An isoleucine near the end of a helix stood at the heart of the site on ThiS, a bacterial thiamine biosynthesis protein, where a 123-residue nanobody met both its side chain and its backbone. Nothing was measured in the laboratory: all structures and binding effects were computed predictions.

Target sequence: MKEHISVMVNGVTEKVPRGKSLLWLKDILGEKDANMIVERNGVFVYPQQYDSVFVEDGDTIEFINPDFGG

Starting nanobody: EVQLVESGGGVVQPGGSLRLSCAASGFTLSTRYSYWYRQAAGIERELIASINDGGRTAYVDSVKGRFTISRDNSENTMYLQMNSLRAEDTGLYYCASREAGRVPRGDPYYKYWGQGTLVTVSS

Backbone model:
């Protein structure tokens, strides 16, 4: 009965409420870049899926700006 | 030497209000993403509110409509206005800040934390 889960976002552990989408996570963390790429556990997520892909305990989420591939 | 210092905590009755402050030194708040977290006894810290470098705010459902995050760039200070306080809002409140903007693939963000300010909501 955990109300919160732990996800790793860009190398930082975040405690977030259970049952939240990637879209919610992007919004609460303030990520605003329209060209940003999201990967969940190393897998690309299409922007149309952000509000239907839900984060789970132990997930690794990467917010990546493709203009700086590094 | 980056520092974040929280203040404004105290004891308040249910339904009351408090305003927390987070004063930054060693960097400029308006160029960073900044956050308020809270930690109840025996529980991990939880993110409750954010303000990004453009001033856009967001809140978790449990505080939405009751808490307001804001920033005064001339004072390099972030605030959390807490209204309609409830017993479950009791805890240590921390401010945190991280690098804004672009993230190269594989690079971590760094977060800086304050020491926390205690809010107790009790009748």
């Amino acid at each position: 009965m955990k109300e919160h889960i732990s996800v790793m976002v860009n190398g930082v552990t975040e405690k977030v409420p259970r049952g939240k989408s990637l879209l919610w996570l992007k919004d609460i963390l303030g990520e605003k870049d329209a060209n940003m790429i999201v990967e969940r556990n190393g897998v690309f997520v299409y922007p149309q899926q952000y509000d239907s892909v839900f984060v789970e305990d132990g997930d690794t989420i990467e917010f990546i700006n493709p203009d700086f591939g590094g | 030497e980056v520092q974040l210092v929280e203040s404004g905590g105290g004891v308040v009755q249910p339904g009351g209000s408090l305003r927390l402050s987070c004063a930054a030194s060693g960097f400029t708040l308006s160029t960073r993403y900044s956050y308020w977290y809270r930690q109840a006894a025996g529980i991990e810290r939880e993110l409750i509110a954010s303000i990004n470098d453009g001033g856009r705010t967001a809140y978790v459902d449990s505080v939405k409509g009751r808490f307001t995050i804001s920033r005064d760039n001339s004072e390099n200070t972030m605030y959390l206005q807490m209204n309609s306080l409830r017993a479950e809002d009791t805890g240590l409140y921390y401010c945190a800040s991280r690098e804004a903007g672009r993230v190269p693939r594989g690079d971590p963000y760094y977060k800086y934390w304050g020491q926390g300010t205690l809010v107790t909501v009790s009748s």

The nanobody's L47, A58 and V60 lay against that isoleucine, target I28. Each trial made one substitution in the template, meaning the best design up to that point. Substituted positions always refer to the binder.

The first trial changed P to G at position 108 in CDR3, where the proline only grazed target N10. The predicted consequence for complex formation was negligible, and the template stayed. Glycine grazed N10 too, and the loss of some contacts elsewhere, including a backbone hydrogen bond from binder Y109 to N10, had no evident cost.

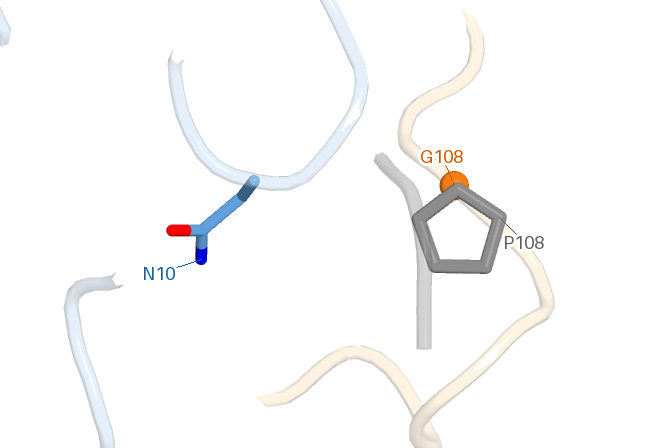
P to G at position 108 beside target N10, with the old side chain gray, the new one orange and target residues blue. Dashes in these pictures mark polar contacts in a single prediction; the text follows the consensus of the predictions, so the two can differ.

Next came S to Y at position 50 in CDR2, whose serine hydrogen-bonded to the backbone of target I28. The modelled hold on the target became far looser. No reliable bound arrangement emerged, perhaps because a ring could not fit where the small serine approached the target's main chain.

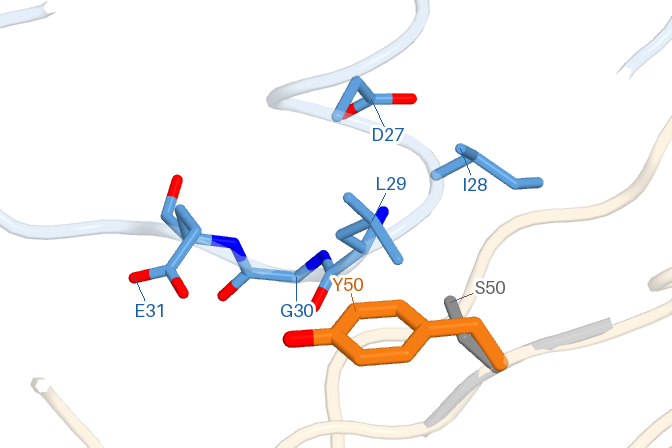
S to Y at position 50, laid onto the template's pose, with target residues D27 through E31.

Y to T at position 59 replaced a CDR2 tyrosine that only brushed target I28. The variant looked like a worse binder than the template in the prediction. Threonine still brushed I28, but binder E46, V60 and R98 lost contacts with target H4, W24 and L29, respectively. The ring may therefore have supported the nanobody's own binding surface.

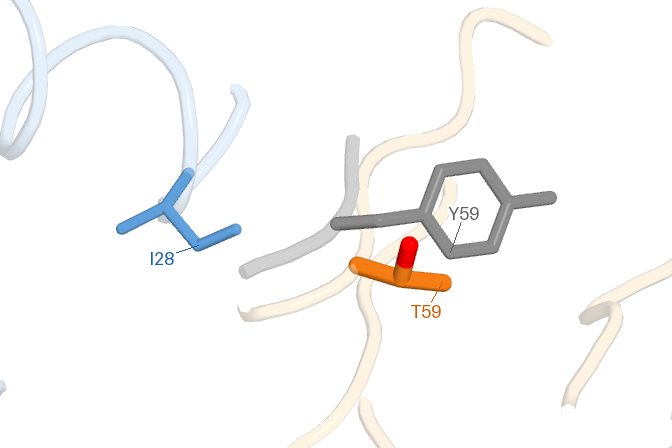
Y to T at position 59, near target I28.

R to F at position 105 altered a CDR3 arginine that formed a salt bridge with target E39 and rested on target I64. The substitution was neutral for predicted binding and was not kept. Phenylalanine retained the I64 contact, so the salt bridge was apparently dispensable or offset by nonpolar packing.

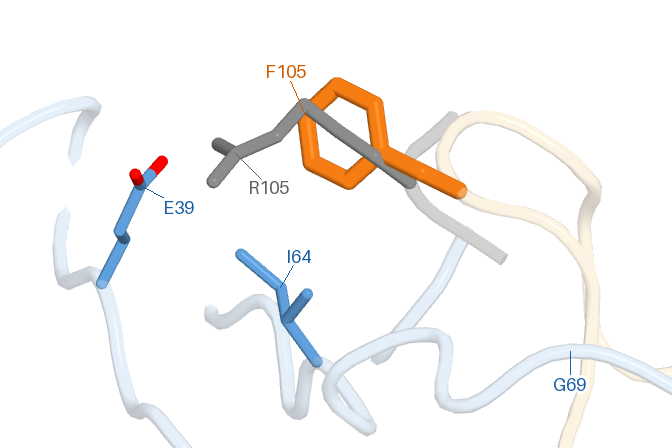
R to F at position 105, with target E39, I64 and G69.

S to V at position 50 removed the hydroxyl that bonded to the backbone of target I28. It greatly impaired computed binding, and the nanobody could not be placed with confidence. Since valine is only modestly larger, its branching or its inability to make that hydrogen bond seemed enough to unsettle the interface.

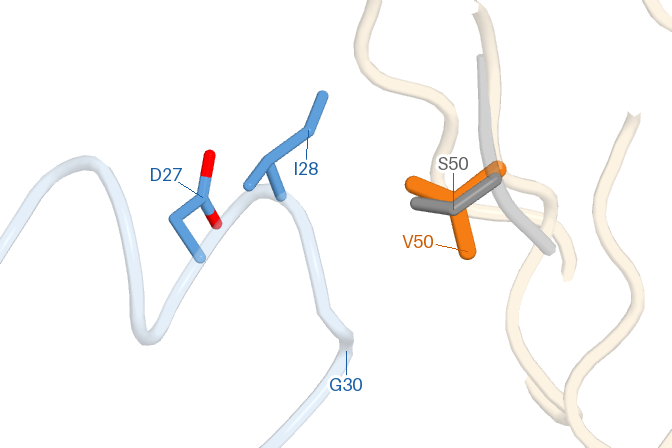
S to V at position 50, with target D27, I28 and G30.

S to K at position 50 exchanged the same serine, and its bond to target I28, for a long, charged side chain. The predicted result was a large loss in complex formation, again without a dependable pose. Flexibility and polarity apparently could not make up for the extra length or for a charge in a confined space.

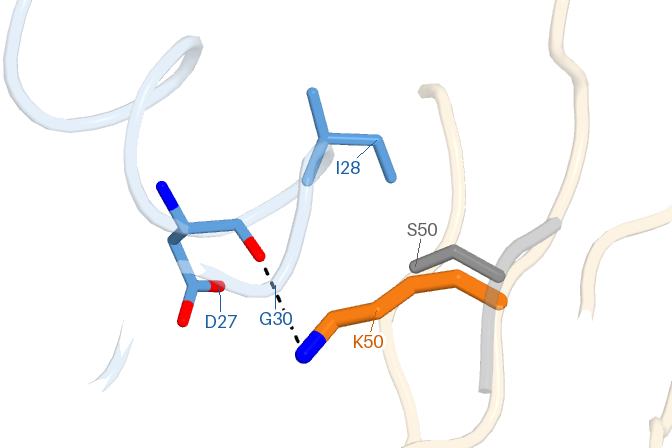
S to K at position 50, with target D27, I28 and G30.

Y to W at position 109 enlarged a CDR3 residue that lay against target N10, shared a backbone hydrogen bond with it, and also bonded to target E31. The modelled hold tightened, and this variant became the template. Tryptophan kept the backbone bond and packed against target V9, N10, E31 and F63. Its broader ring probably covered enough nonpolar surface to outweigh the lost hydrogen bond to E31.

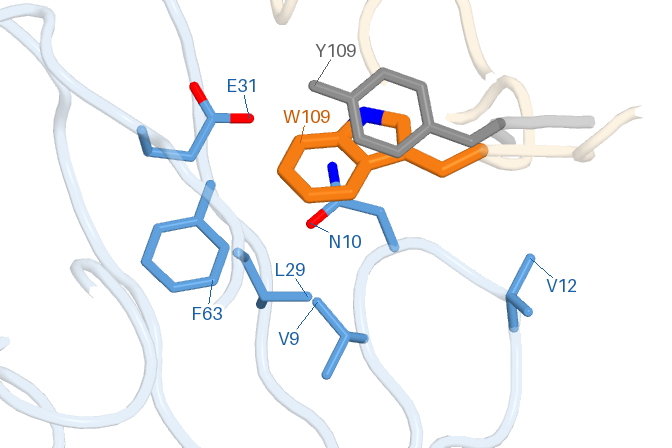
Y to W at position 109, among target V9, N10, V12, L29, E31 and F63.

P to A at position 104 replaced a CDR3 proline resting on target F68. The variant was predicted to bind neither better nor worse than the template and was set aside. Alanine also reached F68, suggesting that this contact did not require the proline ring.

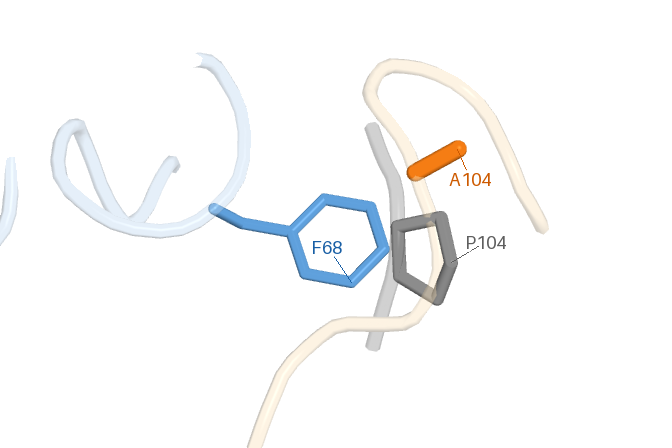
P to A at position 104, beside target F68.

R to N at position 56 shortened a CDR2 side chain that made a salt bridge with target D27. The substitution was neutral for computed binding and was not adopted. Asparagine leaned on target K32 instead, while binder A58 lost its contact with D27. The charge pair seemed to matter little.

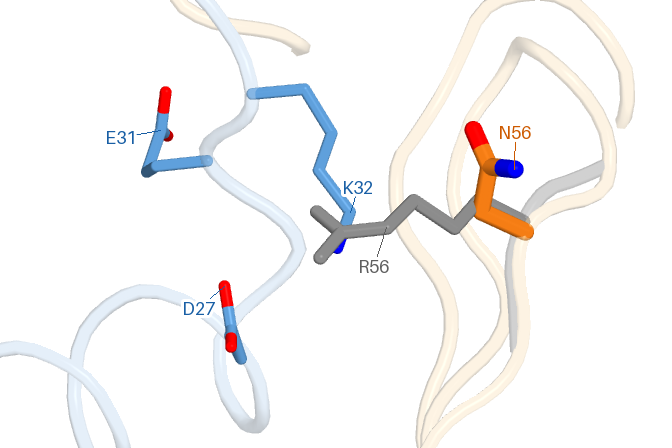
R to N at position 56, with target D27, E31 and K32.

D to Y at position 53 replaced the CDR2 aspartate that formed a salt bridge with target K32. Predicted binding was severely impaired. Tyrosine found no lasting partner, and binder N52 and E46 lost their packing against target G30 and H4, although binder R102 gained a contact with target D67. The acid may have anchored CDR2, though the bulk of the ring could also have done harm.

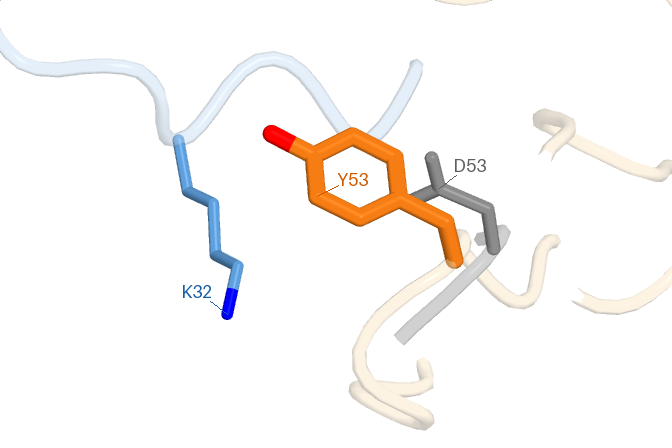
D to Y at position 53, near target K32.

R to K at position 56 offered a different positive side chain where arginine paired with target D27. It made no appreciable difference to modelled complex formation, so arginine stayed. Lysine preserved the salt bridge, and a backbone hydrogen bond appeared between binder L47 and target K15. Together with the asparagine result, this pointed to a tolerant position.

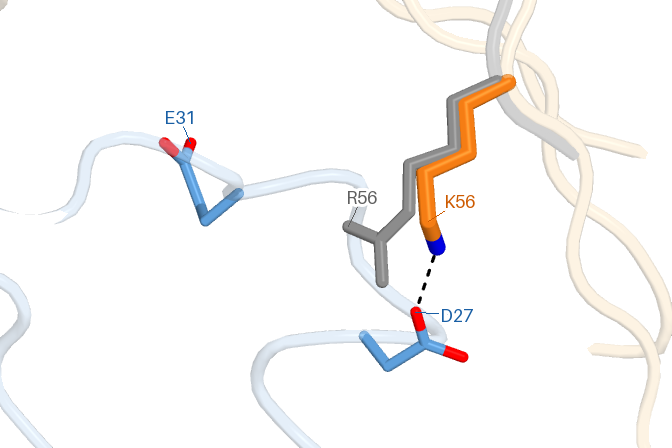
R to K at position 56, with target D27 and E31.

Y to P at position 59 returned to the tyrosine that skimmed target I28. The predicted hold became much looser. Proline skimmed I28 as well and the bond from binder L47 to target K15 appeared, but binder A58 came away from target D27 and binder R105 lost its salt bridge to target E39. Proline probably compounded the loss of the aromatic ring by distorting the local backbone.

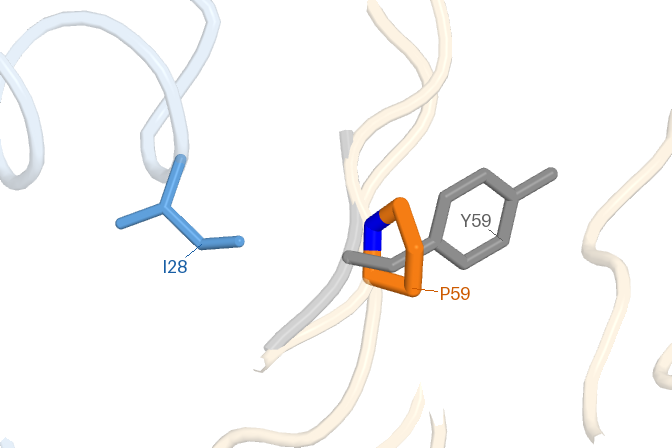
Y to P at position 59, near target I28.

Y to F at position 59 removed only the hydroxyl from that tyrosine at the fringe of target I28. The variant looked about as good a binder as the template in the model and was not carried forward. Contact with I28 remained marginal, and binder L47 again bonded to target K15. Set against threonine and proline, this suggested that the aromatic ring was what counted.

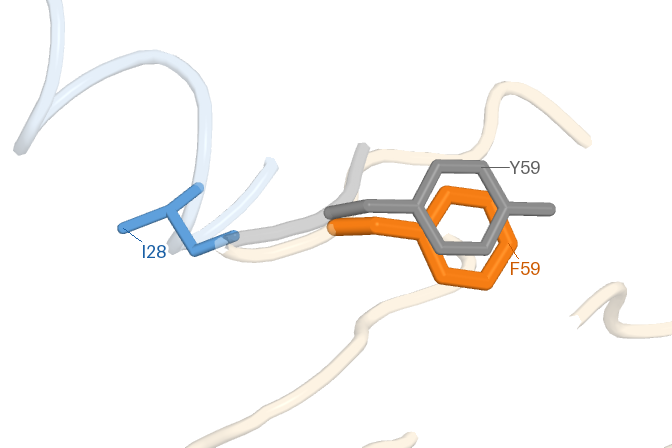
Y to F at position 59, near target I28.

S to Y at position 50 was then tried on the template carrying W109, where serine still bonded to the backbone of target I28. The substitution badly hurt predicted binding. Once more no trustworthy pose emerged, consistent with crowding that packing elsewhere could not rescue.

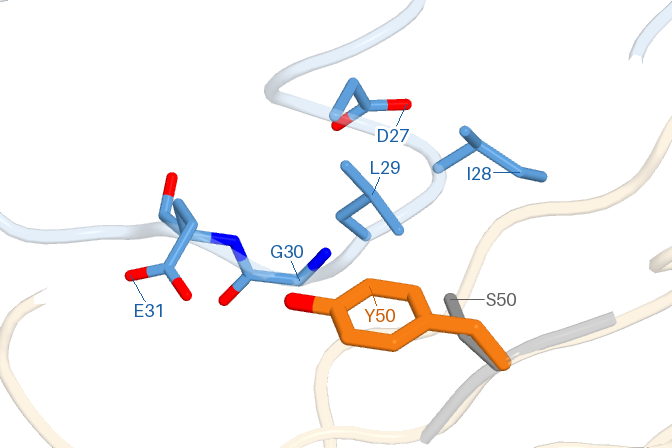
S to Y at position 50, overlaid on the template's pose, with target residues D27 through E31.

R to P at position 102 replaced a CDR3 arginine lying against target N65 and F68. It improved computed binding, and the variant became the template. Proline nestled among target D33, M36, F63, I64 and N65, while neighboring binder V103 gained backbone hydrogen bonds with F63 and N65. Binder W109 also reached target L29, though binder A58 left target D27. The compact, rigid ring probably let the loop settle close enough to pair with the target's strand.

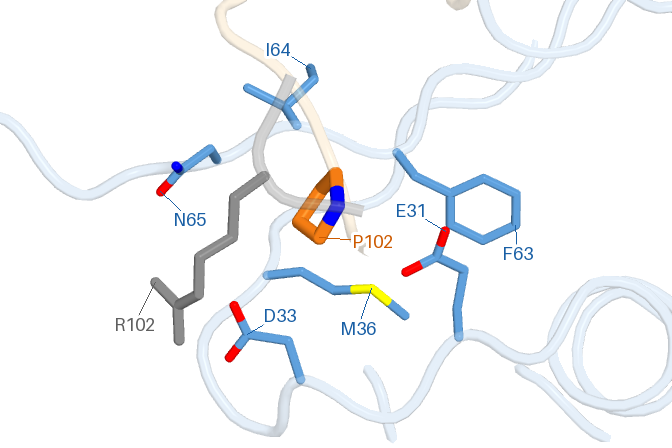
R to P at position 102, with the old binder laid onto the new pose, among target E31, D33, M36, F63, I64 and N65.

V to S at position 103 changed the CDR3 residue whose backbone now bonded to target F63 and N65. The predicted consequence was a gain in complex formation, and the substitution joined the template. Serine kept those bonds and added a hydrogen bond to target N10, which likely suited a hydroxyl better than valine's methyl groups. Elsewhere, binder Y33 gained a hydrogen bond to the backbone of target G30, and binder P104 settled against target F68.

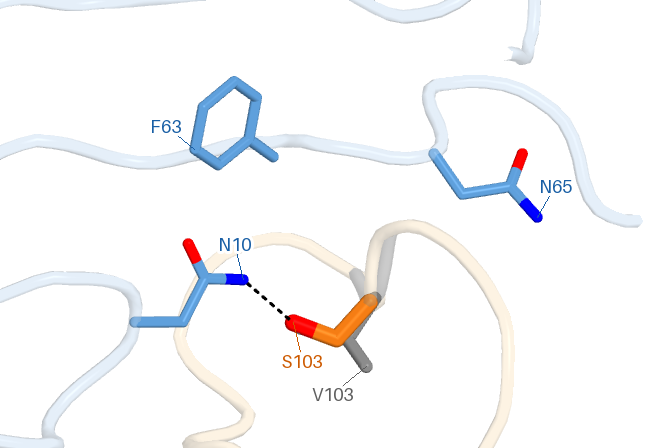
V to S at position 103, with target N10, F63 and N65.

The best design overall combined Y to W at position 109, R to P at position 102 and V to S at position 103. It was predicted to bind far better than the starting nanobody, with a confidently modelled interface.

Final nanobody: EVQLVESGGGVVQPGGSLRLSCAASGFTLSTRYSYWYRQAAGIERELIASINDGGRTAYVDSVKGRFTISRDNSENTMYLQMNSLRAEDTGLYYCASREAGPSPRGDPWYKYWGQGTLVTVSS

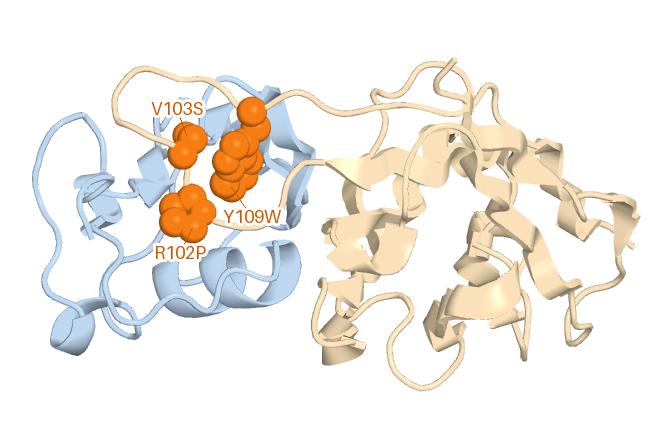
The whole final complex, with the target pale blue, the binder pale orange and side chains that differ from the start as orange spheres.

Taken together, the predictions favored a binder that held the end of the target's helix with CDR2 and covered the adjoining strands with CDR3. In CDR2 that meant a small hydrogen-bonding serine at 50 against target I28, an aspartate at 53 facing target K32, and an aromatic ring at 59, probably as internal support. In CDR3 it meant proline at 102 against target M36 and F63, a small hydroxyl at 103 for target N10, and a broad aromatic at 109 over target V9 and F63. Binder positions 56, 104, 105 and 108 tolerated the substitutions tried. The moves to avoid were enlarging position 50, trading the acid at 53 for a bulky ring, and removing the aromatic at 59, especially for proline.